# Reading a nanobody's interface with DinB

The target is the damage-inducible protein DinB: MINQSLLPELKHEAASTRKMLERVPFDKWSWKPHEKSMSLGDLATHVADLVNWTAFTIGTDEINWAEFKYNPPVPNSTEDLVAIAQKNEDASIAAMEAASDAQLMQPWTMRNGEAVFFTMPRVAVIRTFAMNHLVHHRGQLSVYLRLLGVPVPGMYGPTADES

The starting binder is a nanobody: QVQLQESGGGLVQPGGSLRLSCAASGFTILKYMMSWVRQAPGEGREWVSFIMPGDDDAYYADSVKGRFTIARDNVKNTLYLLMDSLKSDDTAVYYCAKLGSFGYPDSPSYWGQGTQVTVSS

Co-folded model of the target and the binder:
């Protein structure tokens, strides 16, 4: 069962993500490490939002950017940010728990109107856009926390702040 | 209001290089998935490349992989397509497009007006 191999990873990564987001200092929301970088708030919100990719991919057959409508979360506090991530985590865990191998192997399409960007199995989309990108951006967020003098939580082992 | 304005197209010899630019206003390109799409005469639209919000993670059509590079300058709010080793098959009108992402403002995709690239044999 594909979902049985992915669920432990999803649960662990989502919990680790909430642990990182809990450290985000809301009073530094607009801070950037460089003028070309995302602000802390934009990066943290993006990380929280990436948790939702698993649920969205399982629950749909495509994304068509020409028709896609979404309202971005606008966190008003770090607690609000973490609540957004928790909601996304709960949805993604529930969707993965219910997903059959057949559903996870079905094609999923990303397009903008007529222009098809790709079609590939849902499991491949989840691996690329939900799991790999989450870990990548969360790693960037840990550097932001270090630069701001905020203790960095352990993810896969100890940090200088957590043995 | 969202506006996208492409430039940098032109006539080039096979094997040549061009840099296309897409100046964006009315939104911050760093927050959105951005893409390049092209349309050759008598054909449908073909995606070329897209770049994810917040980083330089970029994806390419097989026909351009290794030759084209999508990039953005978040200070100038400008998307680029760096095209190397151009072939006659690359002749098309190139469009810049703003796409959405989860957690960002609800908006449809927007297209620029396009810039012509002609690779003469």
């Amino acid at each position: 069962m594909i979902n049985q191999s992915l669920l432990p990873e999803l649960k662990h990564e989502a919990a680790s993500t909430r642990k990182m987001l809990e450290r985000v200092p809301f009073d530094k929301w607009s801070w950037k490490p460089h003028e070309k970088s995302m602000s802390l708030g934009d990066l943290a919100t993006h990380v929280a939002d990436l948790v939702n990719w698993t649920a969205f991919t399982i629950g749909t057959d495509e994304i068509n950017w020409a028709e896609f409508k979404y309202n971005p979360p606008v966190p008003n506090s770090t607690e609000d940010l973490v609540a957004i991530a928790q909601k996304n985590e709960d949805a993604s865990i529930a969707a993965m728990e219910a997903a059959s191998d057949a559903q996870l192997m079905q094609p999923w399409t990303m397009r903008n109107g007529e222009a098809v960007f790709f079609t590939m199995p849902r499991v491949a989309v989840i691996r690329t856009f939900a799991m790999n990108h989450l870990v990548h951006h969360r790693g960037q967020l840990s550097v932001y926390l270090r630069l701001l003098g905020v203790p960095v939580p352990g993810m896969y082992g100890p940090t200088a702040d957590e043995s | 209001q969202v506006q996208l304005q492409e430039s940098g197209g032109g006539l080039v010899q096979p094997g040549g290089s061009l840099r296309l630019s897409c100046a964006a206003s009315g939104f911050t390109i760093l927050k959105y998935m951005m893409s390049w799409v092209r349309q050759a005469p008598g054909e449908g639209r073909e995606w070329v490349s897209f770049i994810m919000p917040g980083d330089d993670d970029a994806y390419y059509a097989d026909s351009v992989k290794g030759r084209f590079t999508i990039a953005r300058d978040n200070v100038k709010n400008t998307l680029y397509l760096l095209m190397d080793s151009l072939k006659s098959d690359d002749t098309a009108v190139y469009y810049c497009a703003k796409l959405g992402s989860f957690g960002y403002p609800d908006s449809p995709s927007y297209w620029g007006q396009g810039t012509q690239v002609t690779v003469s044999s």

All structures and binding outcomes here are computed, and none is measured in an assay. Residues are numbered sequentially along each chain, without an antibody numbering scheme.

The site on DinB spans helices bearing D42, H46, D49 and F129, strands bearing N112 and F117, and loops around M38 and W65. The nanobody meets it with its three binding loops, CDR1 to CDR3, and part of its framework. Each variant makes one swap in the incumbent, the best design so far.

## The rim of CDR3

Binder D106 only grazes target Y70 and N71. Does D106→N undermine what the starting design already does well?

Prediction: Yes, it undermines it. The variant cannot be placed reliably on DinB, so no contacts explain the setback. The starting design stays.

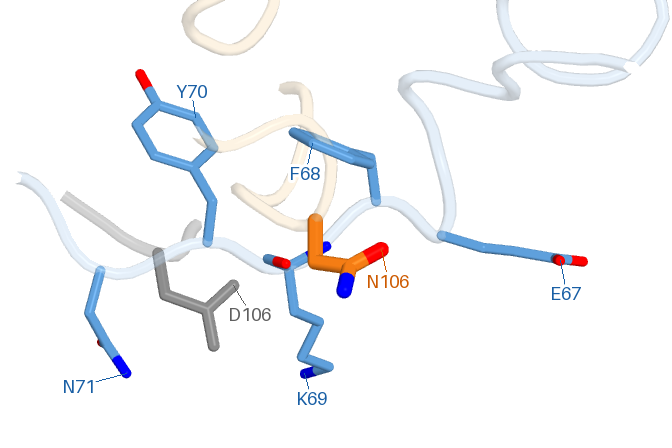
D106→N is overlaid on the earlier pose near target E67 to N71, with the old side chain gray, the new one orange and the target blue. Only one of the repeated predictions is pictured each time, with dashes for its possible hydrogen bonds; the text counts only contacts that most of the models share.

Take the same aspartate, beside target Y70 and N71. Would you expect D106→G to destabilise the complex?

Prediction: No, the complex is likely stabilised. G106 forms a backbone-to-backbone hydrogen bond with target Y70, and binder Y104 and P105 gain contacts while F50 and Y59 lose some. Since asparagine also removes the charge, glycine's flexibility or small size is the likelier cause. D106→G is carried forward.

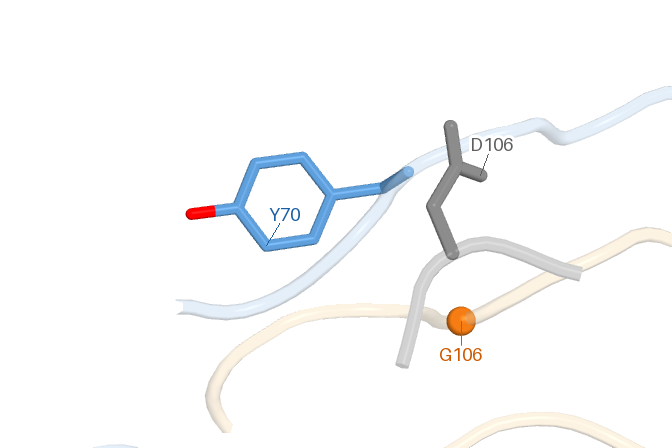
D106→G is shown beside target Y70, with the old binder overlaid on the new pose.

## CDR2 and CDR1 around target M38

Binder G54, in CDR2, brushes target M38. If G54→Q were the only difference from the incumbent, would binding remain the same?

Prediction: No, it would decrease sharply, and no dependable binding arrangement emerges. This turn may lack room for a side chain, or need a backbone shape that glycine adopts easily.

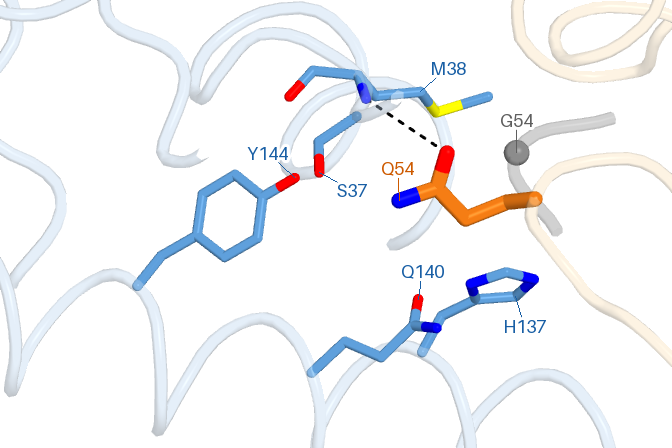
G54→Q is shown among target M38, H137 and Q140.

Binder L30, in CDR1, rests against target M38. Does L30→I undermine the incumbent's fit?

Prediction: No, it builds on it. I30 contacts both S37 and M38 of the target, so branching nearer the backbone may suit this loop. Elsewhere, binder V75 and F102 gain contacts while Y104 loses some. L30→I joins the incumbent.

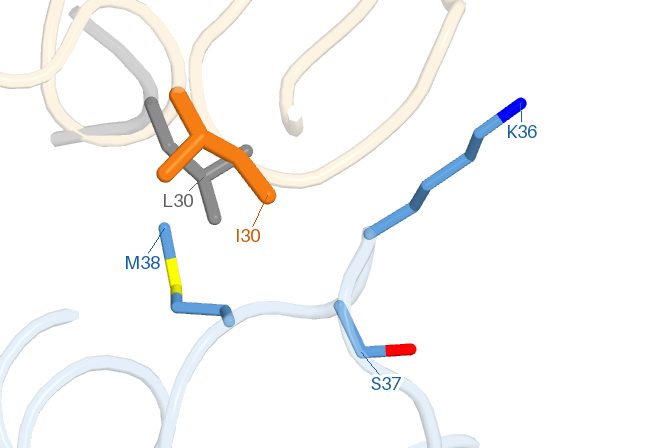
L30→I is shown beside target K36, S37 and M38.

## CDR3 between the helices and strands

Binder Y104 lies against target D42 and hydrogen-bonds to its backbone. Would you expect Y104→F to destabilise the complex?

Prediction: No, the complex is likely stabilised by a large margin. F104 gives up that bond but contacts target D42 and T45. Binder F102 also gains a backbone hydrogen bond to target H46 and a contact with N52. Removing the hydroxyl probably lets the ring and its loop settle better against the helix, so a hydrogen bond can be worth trading away. Y104→F is kept.

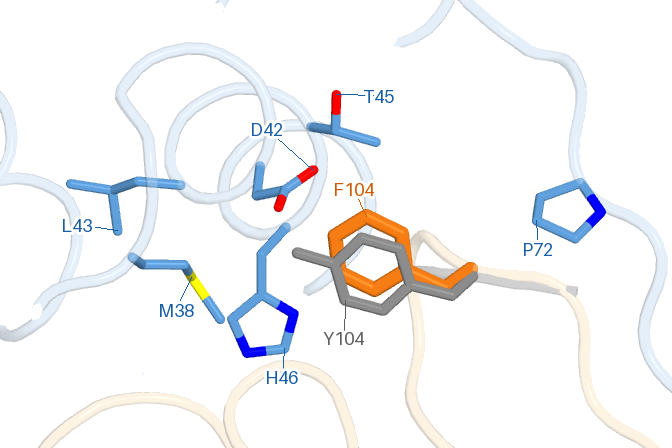
Y104→F is shown with target D42, T45, H46 and P72.

Binder L99 nestles against target W65, N112 and F117. With L99→Y as the only change, would binding remain the same?

Prediction: No, it would fall steeply. The variant finds no convincing position on DinB. The space between the target's aromatic rings probably fits leucine closely and cannot take a bulky phenol.

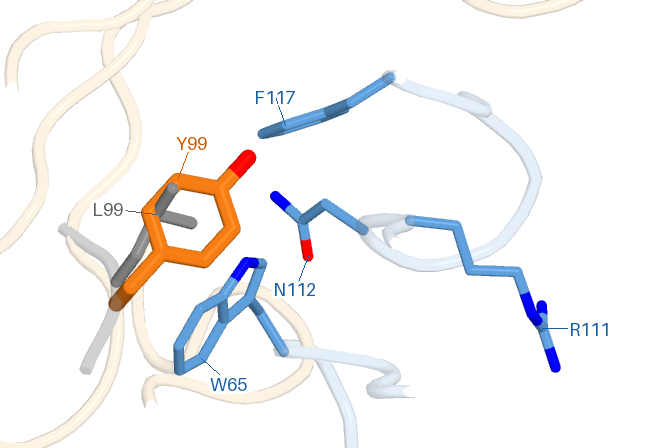
L99→Y is overlaid on the earlier pose beside target W65, N112 and F117.

Binder G103 hydrogen-bonds through its backbone to target D49. Does G103→I undermine what the incumbent does well?

Prediction: Yes, severely. I103 keeps that bond and adds contacts with target T45, H46 and D49, but binder F102 loses its bond to H46 and its contact with N52. The added bulk seems to shift its neighbour, at a cost the new contacts do not repay.

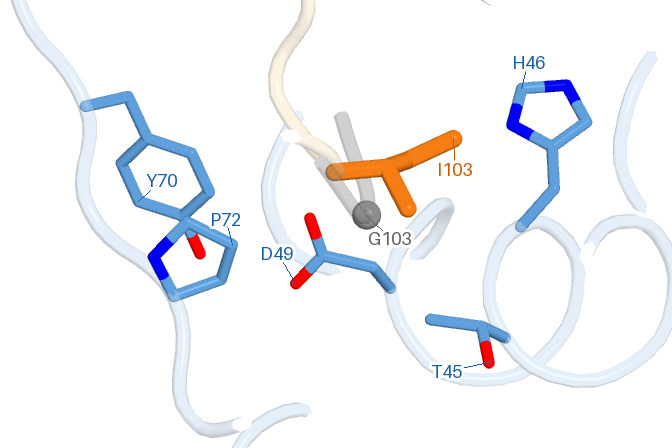
G103→I is shown with target T45, H46 and D49.

## CDR3 along the target's W65 loop

Binder S109 lies against target W65, shares a backbone hydrogen bond with it, and also hydrogen-bonds to target N112. Would you expect S109→K to destabilise the complex?

Prediction: Yes, the complex is likely much less stable, and its geometry is uncertain. A long, charged side chain probably cannot fit where the small serine makes its bonds.

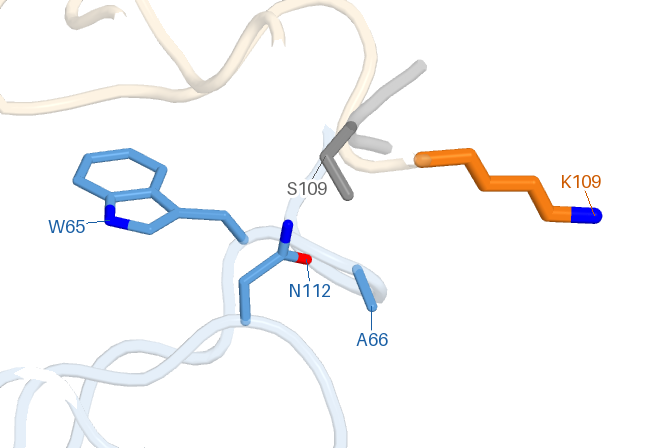
S109→K is shown with target W65, A66 and N112.

Binder S107 makes only glancing contact with target W65 and F68. If S107→V were the only difference, would binding remain the same?

Prediction: No, it would decrease. Valine is just as loosely engaged. Binder P105 and P108 gain contacts, while F102 loses target N52. A small loop rearrangement may be responsible, but the contacts give no clear explanation.

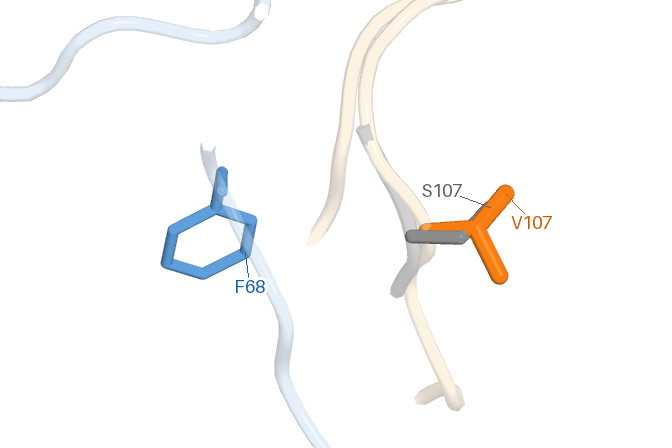
S107→V is shown beside target F68.

Binder P108 leans on target K69. Does P108→M undermine the incumbent's hold?

Prediction: Yes, greatly. M108 merely skims target W65 and F68, and the backbone bonds from binder F102 to target H46 and from binder G106 to target Y70 disappear. Proline's rigid ring probably holds CDR3 in a shape that supports both.

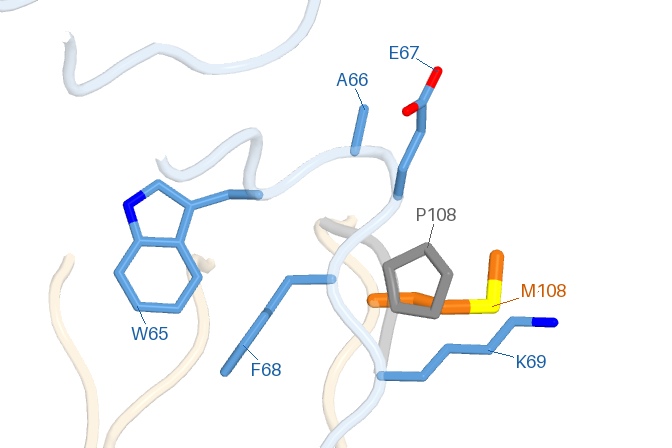
P108→M is shown along target W65 to K69.

Return to binder S109, with its bonds to target W65 and N112. Would you expect S109→G to destabilise the complex?

Prediction: Yes, the complex is likely destabilised a great deal. G109 loses both bonds and only brushes target W65 and A66. Glycine has no hydroxyl to offer, and its flexibility may loosen the backbone pairing too.

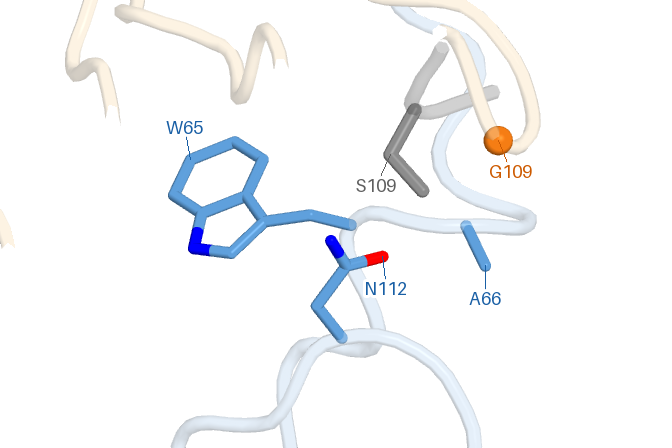
S109→G is shown with target W65, A66 and N112.

## CDR2 and CDR3 against the helices

In the incumbent, binder G54 lightly touches target M38 and H137. With G54→P alone, would binding remain the same?

Prediction: No, it would drop sharply. Proline sits more closely against both residues, but binder P53 loses target H46, and binder F50 and F102 also lose contacts. Together with the glutamine result, this suggests that the turn depends on glycine's size or backbone freedom.

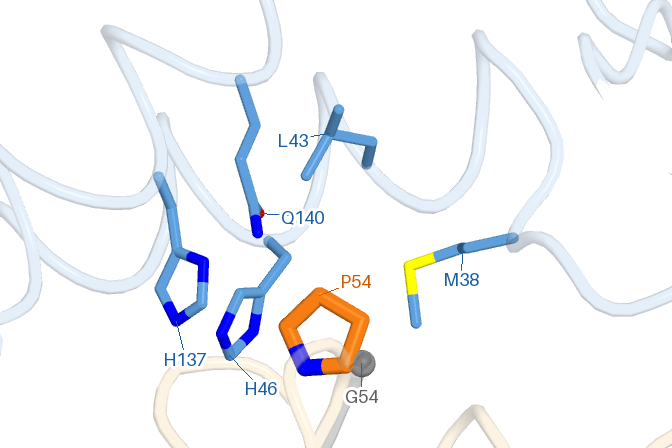
G54→P is shown among target M38, H46 and H137.

Binder F104 rests on target D42 and T45. Does F104→L undermine what the incumbent does well?

Prediction: Yes, by a wide margin. L104 loses these helix contacts and just grazes target Y70 and P72. Binder F102 loses its bond to target H46 and its contact with N52. Hydrophobicity alone appears insufficient, and the flat phenyl ring probably supplies the necessary reach and shape.

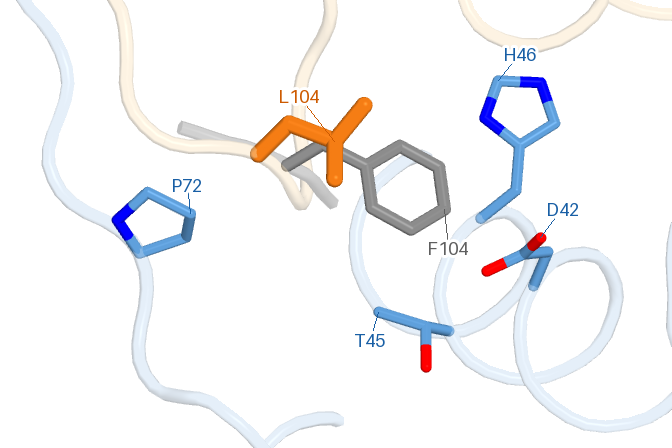
F104→L is shown with target D42, T45, H46 and P72.

## The base of CDR3 at target W65 and N112

Binder L99 contacts target W65, N112 and F117. Would you expect L99→I to destabilise the complex?

Prediction: Yes, the complex is likely far less stable. I99 keeps the same partners, so its own contacts do not explain the loss. Around it, binder M33 trades target W65 for F117, and binder V37 and F50 lose contacts while W47 and F102 gain some. The different branching may disturb the surrounding fit, even though the same exchange is favored at binder position 30.

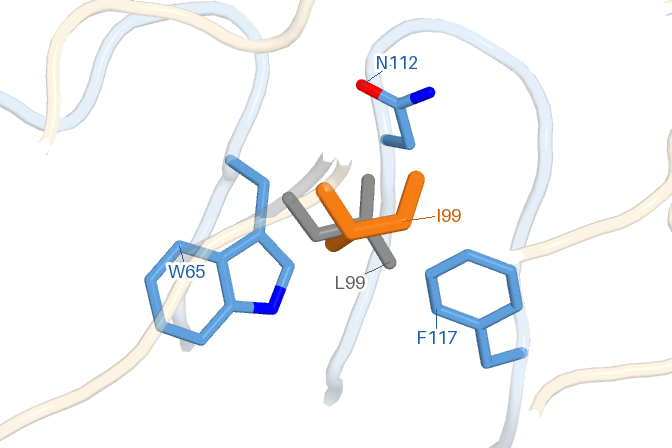
L99→I is shown with target W65, N112 and F117.

Binder S109 still bridges target W65 and N112. If S109→L were the only difference, would binding remain the same?

Prediction: No, it would decrease greatly, with no trustworthy placement on DinB. Leucine is uncharged, which suggests that lysine's charge is not the whole problem. Both add bulk and remove the hydroxyl.

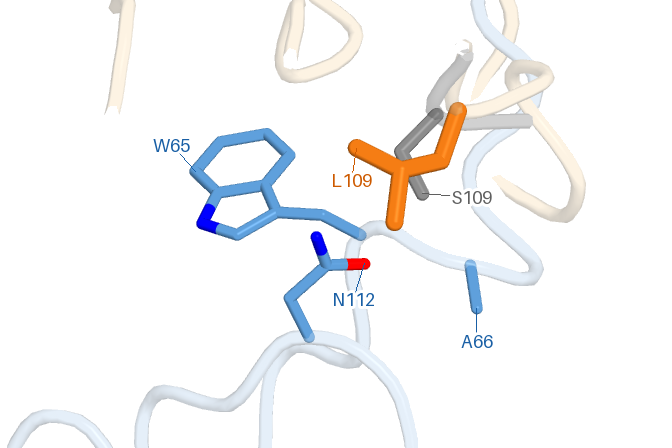
S109→L is overlaid on the earlier pose near target W65, A66 and N112.

An aromatic ring could in principle stack against target W65, which binder S109 touches along with target N112. Does S109→F undermine the incumbent's fit?

Prediction: Yes, severely, and the bound arrangement is unresolved. With lysine, glycine, leucine and phenylalanine all disfavored, this position seems to need both small size and a hydrogen-bonding side chain.

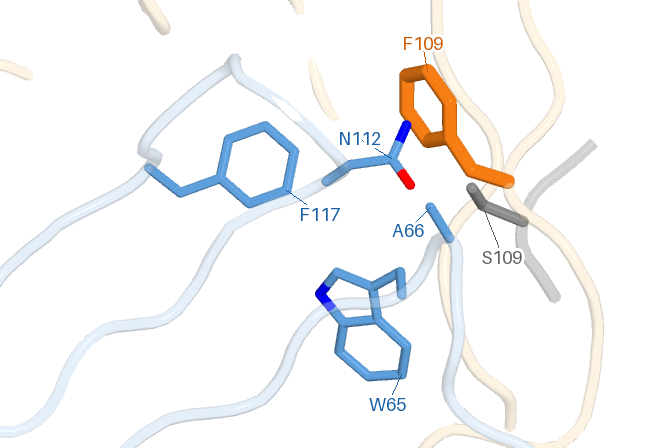
S109→F is shown with target W65, A66, N112 and F117.

## The whole interface

The best design carries L30→I/Y104→F/D106→G and is predicted to bind far better than the start, with a confidently modelled interface.

Its sequence is: QVQLQESGGGLVQPGGSLRLSCAASGFTIIKYMMSWVRQAPGEGREWVSFIMPGDDDAYYADSVKGRFTIARDNVKNTLYLLMDSLKSDDTAVYYCAKLGSFGFPGSPSYWGQGTQVTVSS

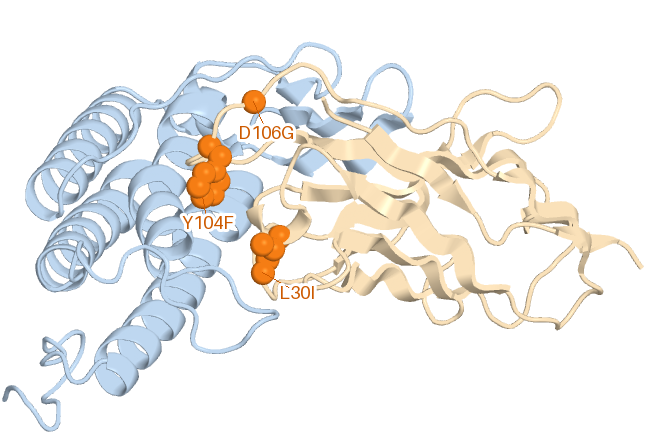
The final complex shows DinB in pale blue and the nanobody in pale orange, with the side chains changed by L30→I/Y104→F/D106→G as orange spheres.

What does DinB want from a binder? The predictions favor a closely fitted CDR3. Binder F102 lays an aromatic ring against target W53, F56, F68 and Y70, while the backbones of binder F102 and G103 bond to target H46 and D49. At binder position 104, phenylalanine is preferred to tyrosine or leucine. At the loop's base, binder L99 supplies leucine's particular shape and S109 a small polar side chain against target W65 and N112.

The predictions also favor glycine at binder positions 54, 103 and 106, serine over valine at 107, and proline at 108, probably to preserve loop shape. In CDR1, I30 fits target S37 and M38, and K31 forms a salt bridge with target D42. Binder W47, F50 and M52 cover the hydrophobic patch around target F117 and F129, although no swap tests them or K31.

The changes to avoid, by these predictions, are adding side chains at those glycines, enlarging or removing the side chain of binder S109, and reshaping L99. Extra contacts at one residue are a poor bargain when its neighbours lose their hold.